An arginine on one helix of the target, a rhodanese-like domain-containing protein from Haloferula, lay at the heart of the site covered by this antibody Fv. Every structure and binding effect described here came from computer modelling, with nothing measured.

Target: MPADKLPDPASGFELSVKDVEALAPAIASGELCLVDCREQDEWDFNRITGATLVPLSSFAEAAEQVVNANKPTIVYCHHGIRSMRAASWLRSRGLEQSWSMRGGIDAWSDQIDSAVPKY

Starting Fv: VH: EVQLVESGGGLVQPGGSLRLSCAASGFTFIDYVMHWVRQAPGKGLEWVAYINTLSGSTSYADSVKGRFTISADTSKNTAYLQMNSLRAEDTAVYYCARSPIFSPGGDRLDYWGQGTLVTVSS VL: DIQMTQSPSSLSASVGDRVTITCRASQSIFSSLAWYQQKPGKAPKLLIYSASSLQSGVPSRFSGSRSGTDFTLTISSLQPEDFATYYCQQGDDDPYTFGQGTKVEIK

In silico complex, binder last:
Amino acid sequence: MPADKLPDPASGFELSVKDVEALAPAIASGELCLVDCREQDEWDFNRITGATLVPLSSFAEAAEQVVNANKPTIVYCHHGIRSMRAASWLRSRGLEQSWSMRGGIDAWSDQIDSAVPKY
Amino acid sequence: EVQLVESGGGLVQPGGSLRLSCAASGFTFIDYVMHWVRQAPGKGLEWVAYINTLSGSTSYADSVKGRFTISADTSKNTAYLQMNSLRAEDTAVYYCARSPIFSPGGDRLDYWGQGTLVTVSS
Amino acid sequence: DIQMTQSPSSLSASVGDRVTITCRASQSIFSSLAWYQQKPGKAPKLLIYSASSLQSGVPSRFSGSRSGTDFTLTISSLQPEDFATYYCQQGDDDPYTFGQGTKVEIK
Repeated sequence: MPADKLPDPASGFELSVKDVEALAPAIASGELCLVDCREQDEWDFNRITGATLVPLSSFAEAAEQVVNANKPTIVYCHHGIRSMRAASWLRSRGLEQSWSMRGGIDAWSDQIDSAVPKY
Repeated sequence: EVQLVESGGGLVQPGGSLRLSCAASGFTFIDYVMHWVRQAPGKGLEWVAYINTLSGSTSYADSVKGRFTISADTSKNTAYLQMNSLRAEDTAVYYCARSPIFSPGGDRLDYWGQGTLVTVSS
Repeated sequence: DIQMTQSPSSLSASVGDRVTITCRASQSIFSSLAWYQQKPGKAPKLLIYSASSLQSGVPSRFSGSRSGTDFTLTISSLQPEDFATYYCQQGDDDPYTFGQGTKVEIK
């Protein structure tokens, strides 16, 4: 799905893994930011291609670049719990086009890319 | 000084309803996720529910889903647990607790209230 | 749901002993584990978060470690105030779950 086809932020905080897969060209071009809000040890084990690690533990400081870039942003974590918190916080900082990927990298491994190991 | 004060516990018959309150002070309420955790007499801890006070997102243990509703009023710095269709197995001390919204290694309950007793008995 | 299997369910120890309590997660949670201490009639108190990080105000004789899905709470030299029940809790995914507890009693 092209970046201009993102849903109205007022309709919810989540995108499906299928929605994010369709946005891969926009992520690759830098039109959208894909953020992994897990911790370093989780990132070392697996990740989604095109993601930038911004750990939730230091998110208020580490996400300054994300807020300043002011681009549509998709956050993911293991199962979607942490990334809901991150997306919600980004919106509170004025980045209205912030979403959490439903089901996290676990759902991504199951539905999109089985080469990404589960844990 | 951080405080979490539970209230609203008491004796109730099976099938009845009860509303618990958790009044918070001494910290910025929207920086925390609020939890309810219960402990049946002589038993271990059981997580019940949480609410993200910033987004309003909630989650429930399977044992209470459809019967209990967690909510928060940020203007009063208060979390609530509405408990409907109460059963004997819901008898427990109910604690409210908080977790920082941004916590390394997932949720951690870094401050707990002293609890309020709910007894469900005929 | 992630199950937390805690062992032993109880133990007896003397002041000065090294005490070890274990929890095993039913699936990987990386470091998303906390340890709590609870004394009778009191609310639980957080000791360790992120598997090995010591909560502010907790004595350094408490430590936590992780090996895969196995987690350990260690009290290096047991003190009289350490007789309590200890719980582990996973914080990776809802429903959040606790181990069944380990009661540490004075010998």

Numbering runs sequentially along each chain, with H: marking the heavy chain, L: the light chain and no prefix the target. That arginine, Arg85, initially lay against H:Val33, H:Ile101 and H:Phe102 and formed a salt bridge with H:Asp107. Each mutant was built on, and compared with, the working design, meaning the best one so far.

## Mutant 1

H:p.Asn52Trp/L:p.Asp92Gln was predicted to be severely damaging. H:Asn52 in CDR-H2 had only grazed Arg85, while L:Asp92 in CDR-L3, though close to the like-charged Glu42, had hydrogen-bonded to His78 and paired with Arg82. No reliable complex emerged, so added bulk and lost charge were both possible causes.

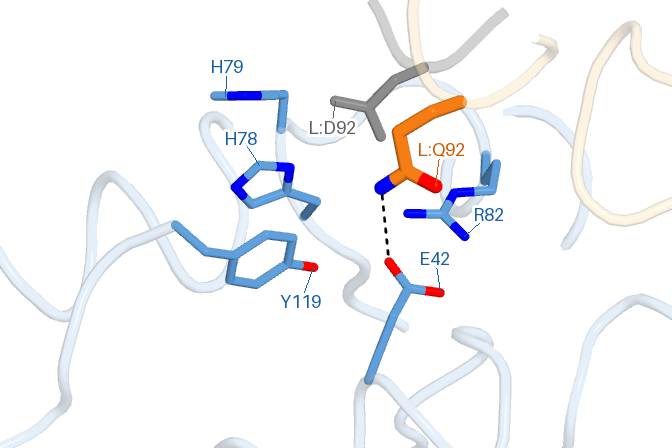
L:p.Asp92Gln is shown near Glu42, His78 and Arg82, with the old side chain gray, the new one orange and target residues blue. In every panel, a dashed line is a polar contact in that particular model; a bond that most other predictions lack is treated as absent in the text.

## Mutant 2

H:p.Phe102Leu/H:p.Ser103Ala ranked better and became the working design. At this CDR-H3 position, leucine kept the phenylalanine's hydrophobic contacts with Leu56, Phe59 and Trp89 but left Arg85. H:Ala103 brushed Leu56 and Arg82, where serine had made no lasting contact, and H:Pro104 reached Leu56. The loop may have settled more snugly, though neither mutation could be credited alone.

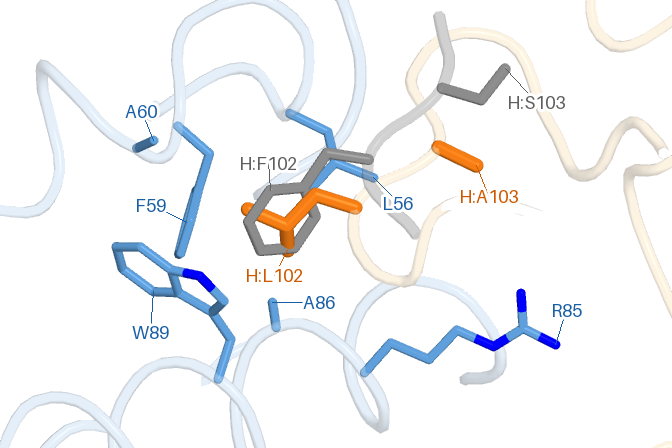
H:p.Phe102Leu/H:p.Ser103Ala is shown with Leu56, Phe59, Arg85 and Trp89.

## Mutant 3

H:p.Pro104Leu/H:p.Gly105Tyr scored far below the working design. The proline had rested on Leu56 and Ser57, and the glycine had just reached Glu39. The model could not place the mutant confidently. Both original residues shape a backbone in unusual ways, so replacing them together may have distorted CDR-H3.

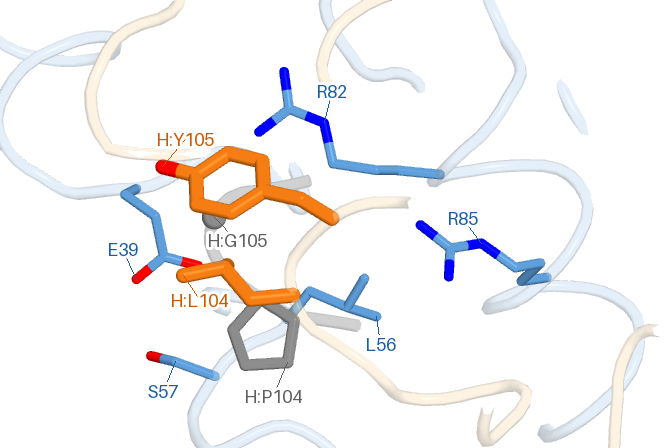
H:p.Pro104Leu/H:p.Gly105Tyr is shown with Glu39, Leu56 and Ser57.

## Mutant 4

H:p.Val33Glu/H:p.Leu102Phe was predicted to bind more weakly. In CDR-H1, H:Glu33 retained the valine's packing on Arg85 and added a salt bridge, while H:Phe102 added Ala60 to the leucine's contacts. The H:Gly105 backbone also hydrogen-bonded to Arg85, but H:Asp107 lost its bridge and H:Pro104 left Leu56. The new acid may simply have displaced the old one as the arginine's partner.

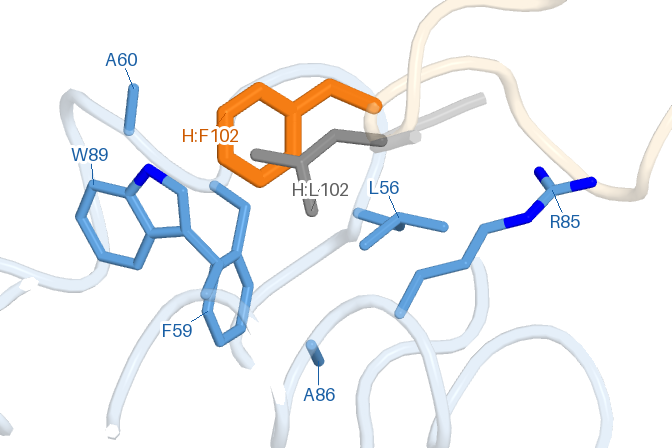
H:p.Leu102Phe is shown among Leu56, Phe59, Ala60 and Trp89.

## Mutant 5

H:p.Pro104Thr ranked worse. Threonine lay against Leu56 and Ser57 as proline had, and new contacts appeared elsewhere with Ile81, Arg85 and Ala60. The contacts therefore did not explain the drop. Proline's ring restricts the backbone, and that stiffness may have helped hold the loop in shape.

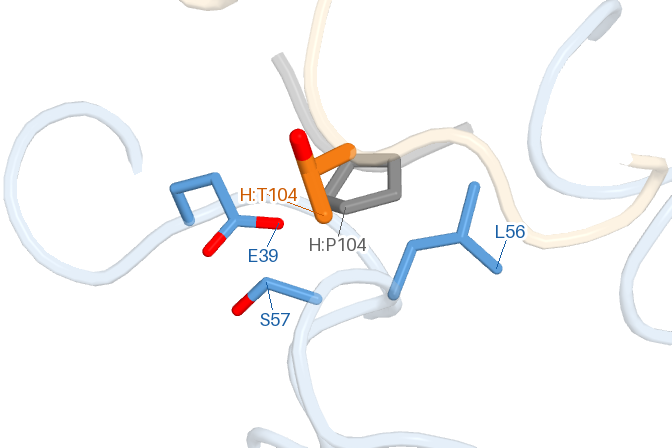
H:p.Pro104Thr is shown beside Glu39, Leu56 and Ser57.

## Mutant 6

H:p.Gly105Tyr/L:p.Ser31Asn was predicted to bind much more tightly, and both mutations were carried forward. Where glycine had skimmed Glu39, tyrosine spread across Glu39, Asp41 and Glu42 and hydrogen-bonded to Asp41. In CDR-L1, H-bonding by L:Asn31 to Asp41 replaced the serine's faint touch. H:Pro104 also gained Glu39, and L:Asp92 a hydrogen bond to His79.

Neutral hydrogen-bond donors suit such an acidic patch, although the gain could not be divided between them. The result also hinted that losing the proline had been the trouble in mutant 3.

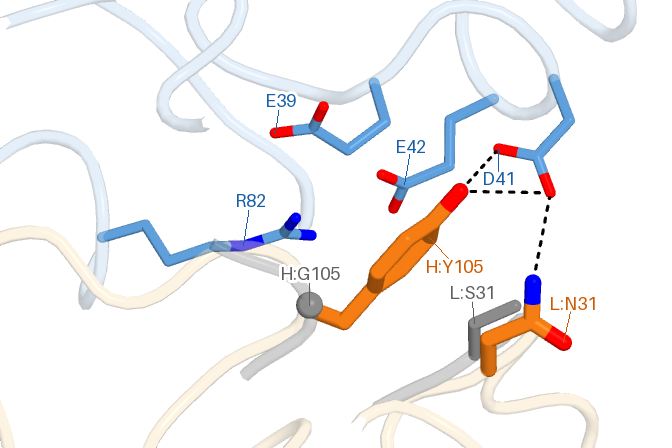
H:p.Gly105Tyr/L:p.Ser31Asn is shown with Glu39, Asp41 and Glu42.

## Mutant 7

H:p.Ala103Leu/H:p.Asp107Glu ranked far worse. Leucine, like alanine, only brushed Leu56 and Arg82, and glutamate preserved the salt bridge to Arg85. Other residues gained contacts with Arg85, Arg82 and Ile81, but H:Asn52 lost a hydrogen bond to Ser88, H:Leu54 left Ser92 and H:Leu102 left Phe59. The longer side chains may have nudged the heavy chain out of position.

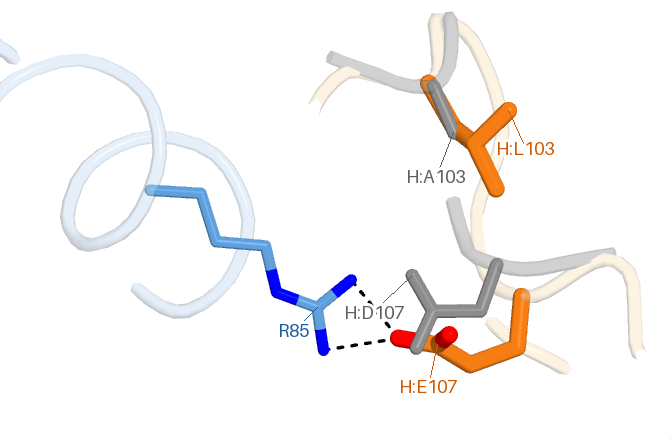
H:p.Ala103Leu/H:p.Asp107Glu is shown with Arg85.

## Mutant 8

The prediction for H:p.Pro104Ser/L:p.Asp92Glu was much weaker binding. Serine hydrogen-bonded to Glu39 and stayed on Ser57 but gave up the proline's contact with Leu56. L:Glu92 kept the bond to His78 and paired with Arg82, yet lost His79 and brought its charge near Glu42. H:Tyr105 traded Asp41 for Arg82, and H:Leu102 left Leu56. A looser loop, an overlong acid or both could have been responsible.

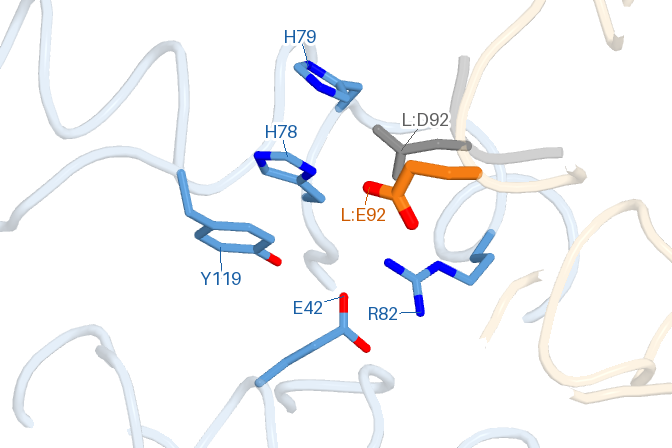
L:p.Asp92Glu is shown with Glu42, His78, His79 and Arg82.

## Mutant 9

H:p.Asn52Ile was predicted to be advantageous and was adopted. The asparagine's hydrogen bond to Ser88 gave way to isoleucine packing against Met84 and Arg85. H:Ser55 took over the bond to Ser88, H:Tyr50 settled on Arg85 and L:Tyr96 hydrogen-bonded to it, while H:Pro104 left Leu56. Methionine and the stem of arginine offer a greasy surface, which a medium-sized hydrophobe probably covered better.

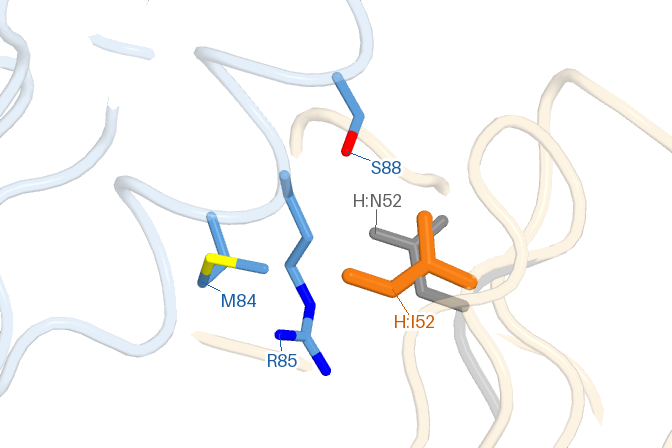
H:p.Asn52Ile is shown with Met84, Arg85 and Ser88.

## Mutant 10

L:p.Asp92Asn scored far below the new working design. Aspartate had hydrogen-bonded to His78 and His79 and formed a salt bridge with Arg82, whereas asparagine held no stable contact. The heavy chain shifted too, gaining some contacts but losing those of H:Tyr50 with Arg85, H:Ser55 with Ser88 and H:Pro104 with Glu39. Since the two side chains are almost the same size, this lone mutation pointed to the carboxylate as an anchor.

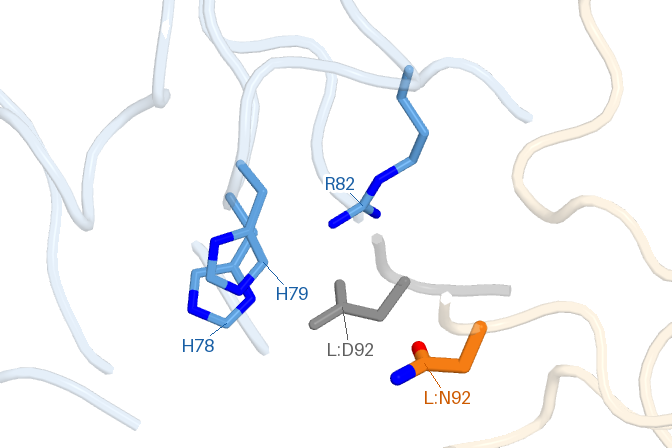
L:p.Asp92Asn is shown with His78, His79 and Arg82.

## Mutant 11

H:p.Tyr50Leu/H:p.Tyr105Ile was predicted to be highly damaging. It removed the ring that CDR-H2 laid on Arg85 and the ring and hydroxyl that CDR-H3 presented to the acidic patch. Aliphatic side chains supply neither a flat face nor a hydrogen bond, but with no trustworthy model of the complex, that explanation remained tentative.

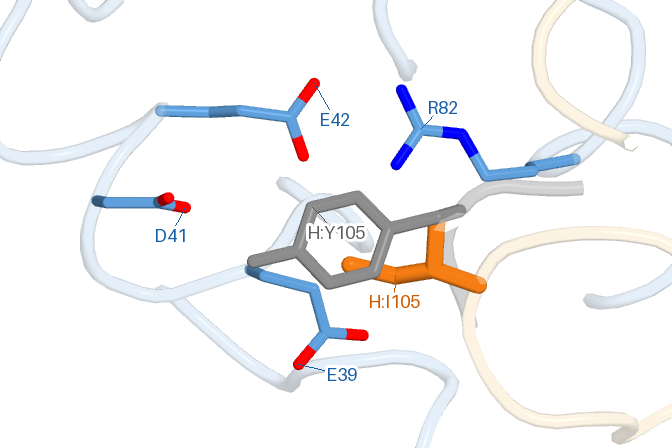
H:p.Tyr105Ile is shown with Glu39, Asp41 and Glu42.

## Mutant 12

H:p.Tyr50Ile/L:p.Phe30Met ranked much worse. Isoleucine hardly reached Arg85, on which the tyrosine had rested. In CDR-L1, methionine kept the phenylalanine's contacts with Glu42, Phe45 and Tyr119 but lost Asp41. Each position apparently covered less surface without its ring, though their separate costs were unknown.

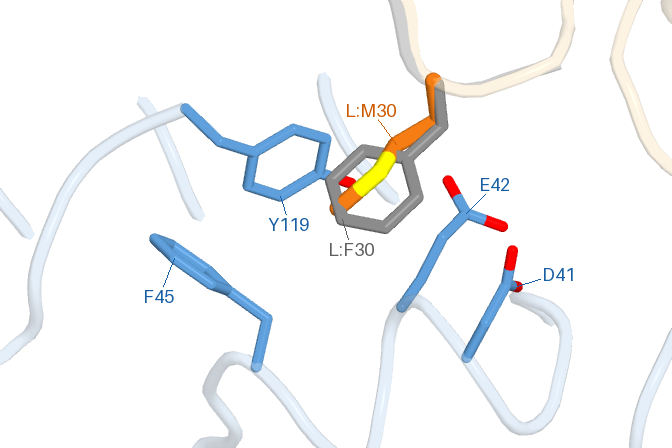
L:p.Phe30Met is shown with Asp41, Glu42, Phe45 and Tyr119.

## Mutant 13

H:p.Ile101Leu/L:p.Asp94Thr was predicted to be tolerated, ranking about level, and was not kept. Leucine stayed on Arg85 and also reached Trp89, while threonine loosened the aspartate's contact with Ile81. H:Tyr50 gained a hydrogen bond to Arg85, but H:Leu102 left Ala60 and L:Asp92 lost its bridge to Arg82. Gains and losses seemed to cancel.

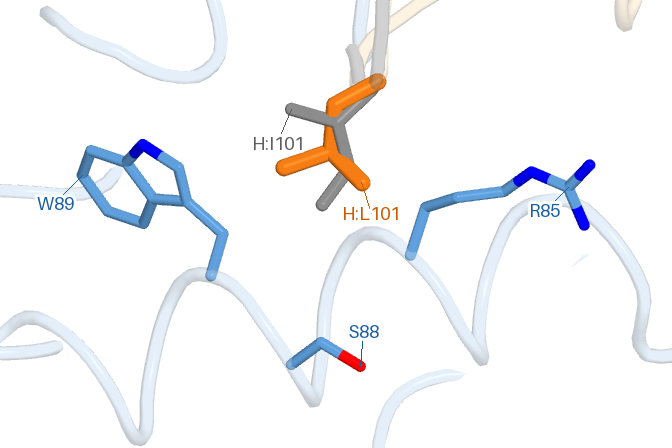
H:p.Ile101Leu is shown with Arg85, Ser88 and Trp89.

## Mutant 14

H:p.Ser55Ile/H:p.Gly106Trp was predicted to bind far more weakly. H:Ile55 still touched Phe13 and Ser88 but could not make the serine's hydrogen bond to the latter. Tryptophan found no steady partner where glycine had grazed Arg82. H:Tyr50 also left Arg85 and H:Ile52 left Met84, suggesting that added bulk had disturbed the seating of CDR-H2.

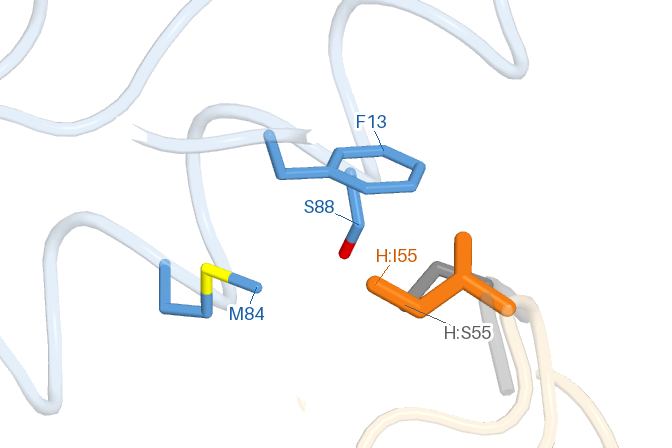
H:p.Ser55Ile is shown with Phe13, Met84 and Ser88.

## Mutant 15

H:p.Leu102Phe scored about the same as the working design, which stayed unchanged. Phenylalanine added Leu56 to the leucine's contacts with Phe59, Ala60 and Trp89. H:Tyr50 bonded to Arg85 and H:Leu54 reached Trp89, while L:Asp92 lost its salt bridge. This patch seemed to accept either hydrophobe, hinting that H:Ala103 had contributed in mutant 2 and H:Glu33 had hurt in mutant 4, though the backgrounds differed.

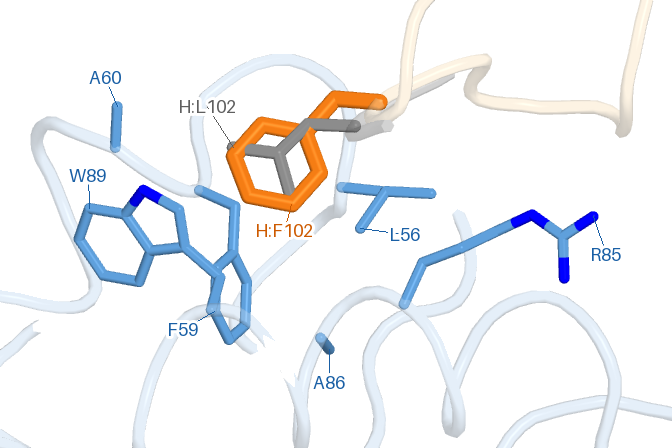
H:p.Leu102Phe is shown with Leu56, Phe59, Ala60 and Trp89.

## The final design and what the target wants

The best design was mutant 9, carrying H:p.Asn52Ile/H:p.Phe102Leu/H:p.Ser103Ala/H:p.Gly105Tyr/L:p.Ser31Asn. It ranked far better than the start, and its interface was confidently predicted.

Final Fv: VH: EVQLVESGGGLVQPGGSLRLSCAASGFTFIDYVMHWVRQAPGKGLEWVAYIITLSGSTSYADSVKGRFTISADTSKNTAYLQMNSLRAEDTAVYYCARSPILAPYGDRLDYWGQGTLVTVSS VL: DIQMTQSPSSLSASVGDRVTITCRASQSIFNSLAWYQQKPGKAPKLLIYSASSLQSGVPSRFSGSRSGTDFTLTISSLQPEDFATYYCQQGDDDPYTFGQGTKVEIK

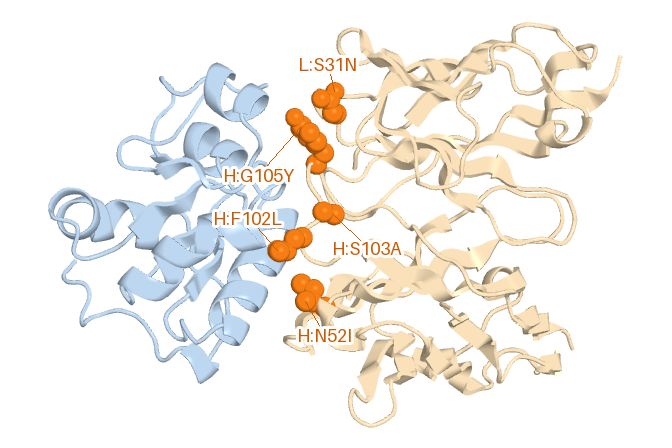
The whole final complex is shown with the target pale blue, the binder pale orange and the side chains that differ from the start as orange spheres.

The predictions favored surrounding Arg85 with packing from H:Val33, H:Tyr50, H:Ile52 and H:Ile101, a hydrogen bond from L:Tyr96 and a salt bridge from H:Asp107. Phe59, Ala60 and Trp89 suited leucine or phenylalanine at H:102, with a rigid proline nearby at H:104. On the acidic side, the favored arrangement had H:Tyr105 over Glu39, Asp41 and Glu42, and L:Phe30 reaching Phe45 and Tyr119. His78, His79 and Arg82 called for aspartate at L:92.

The clearest things to avoid were neutralizing L:Asp92 and replacing H:Pro104. On the weaker evidence of paired mutations, the predictions also disfavored removing the interface's tyrosine rings or L:Phe30, adding another acid beside Arg85, lengthening the existing aspartates at L:92 and H:107, and putting bulky residues at H:55, H:103 or H:106.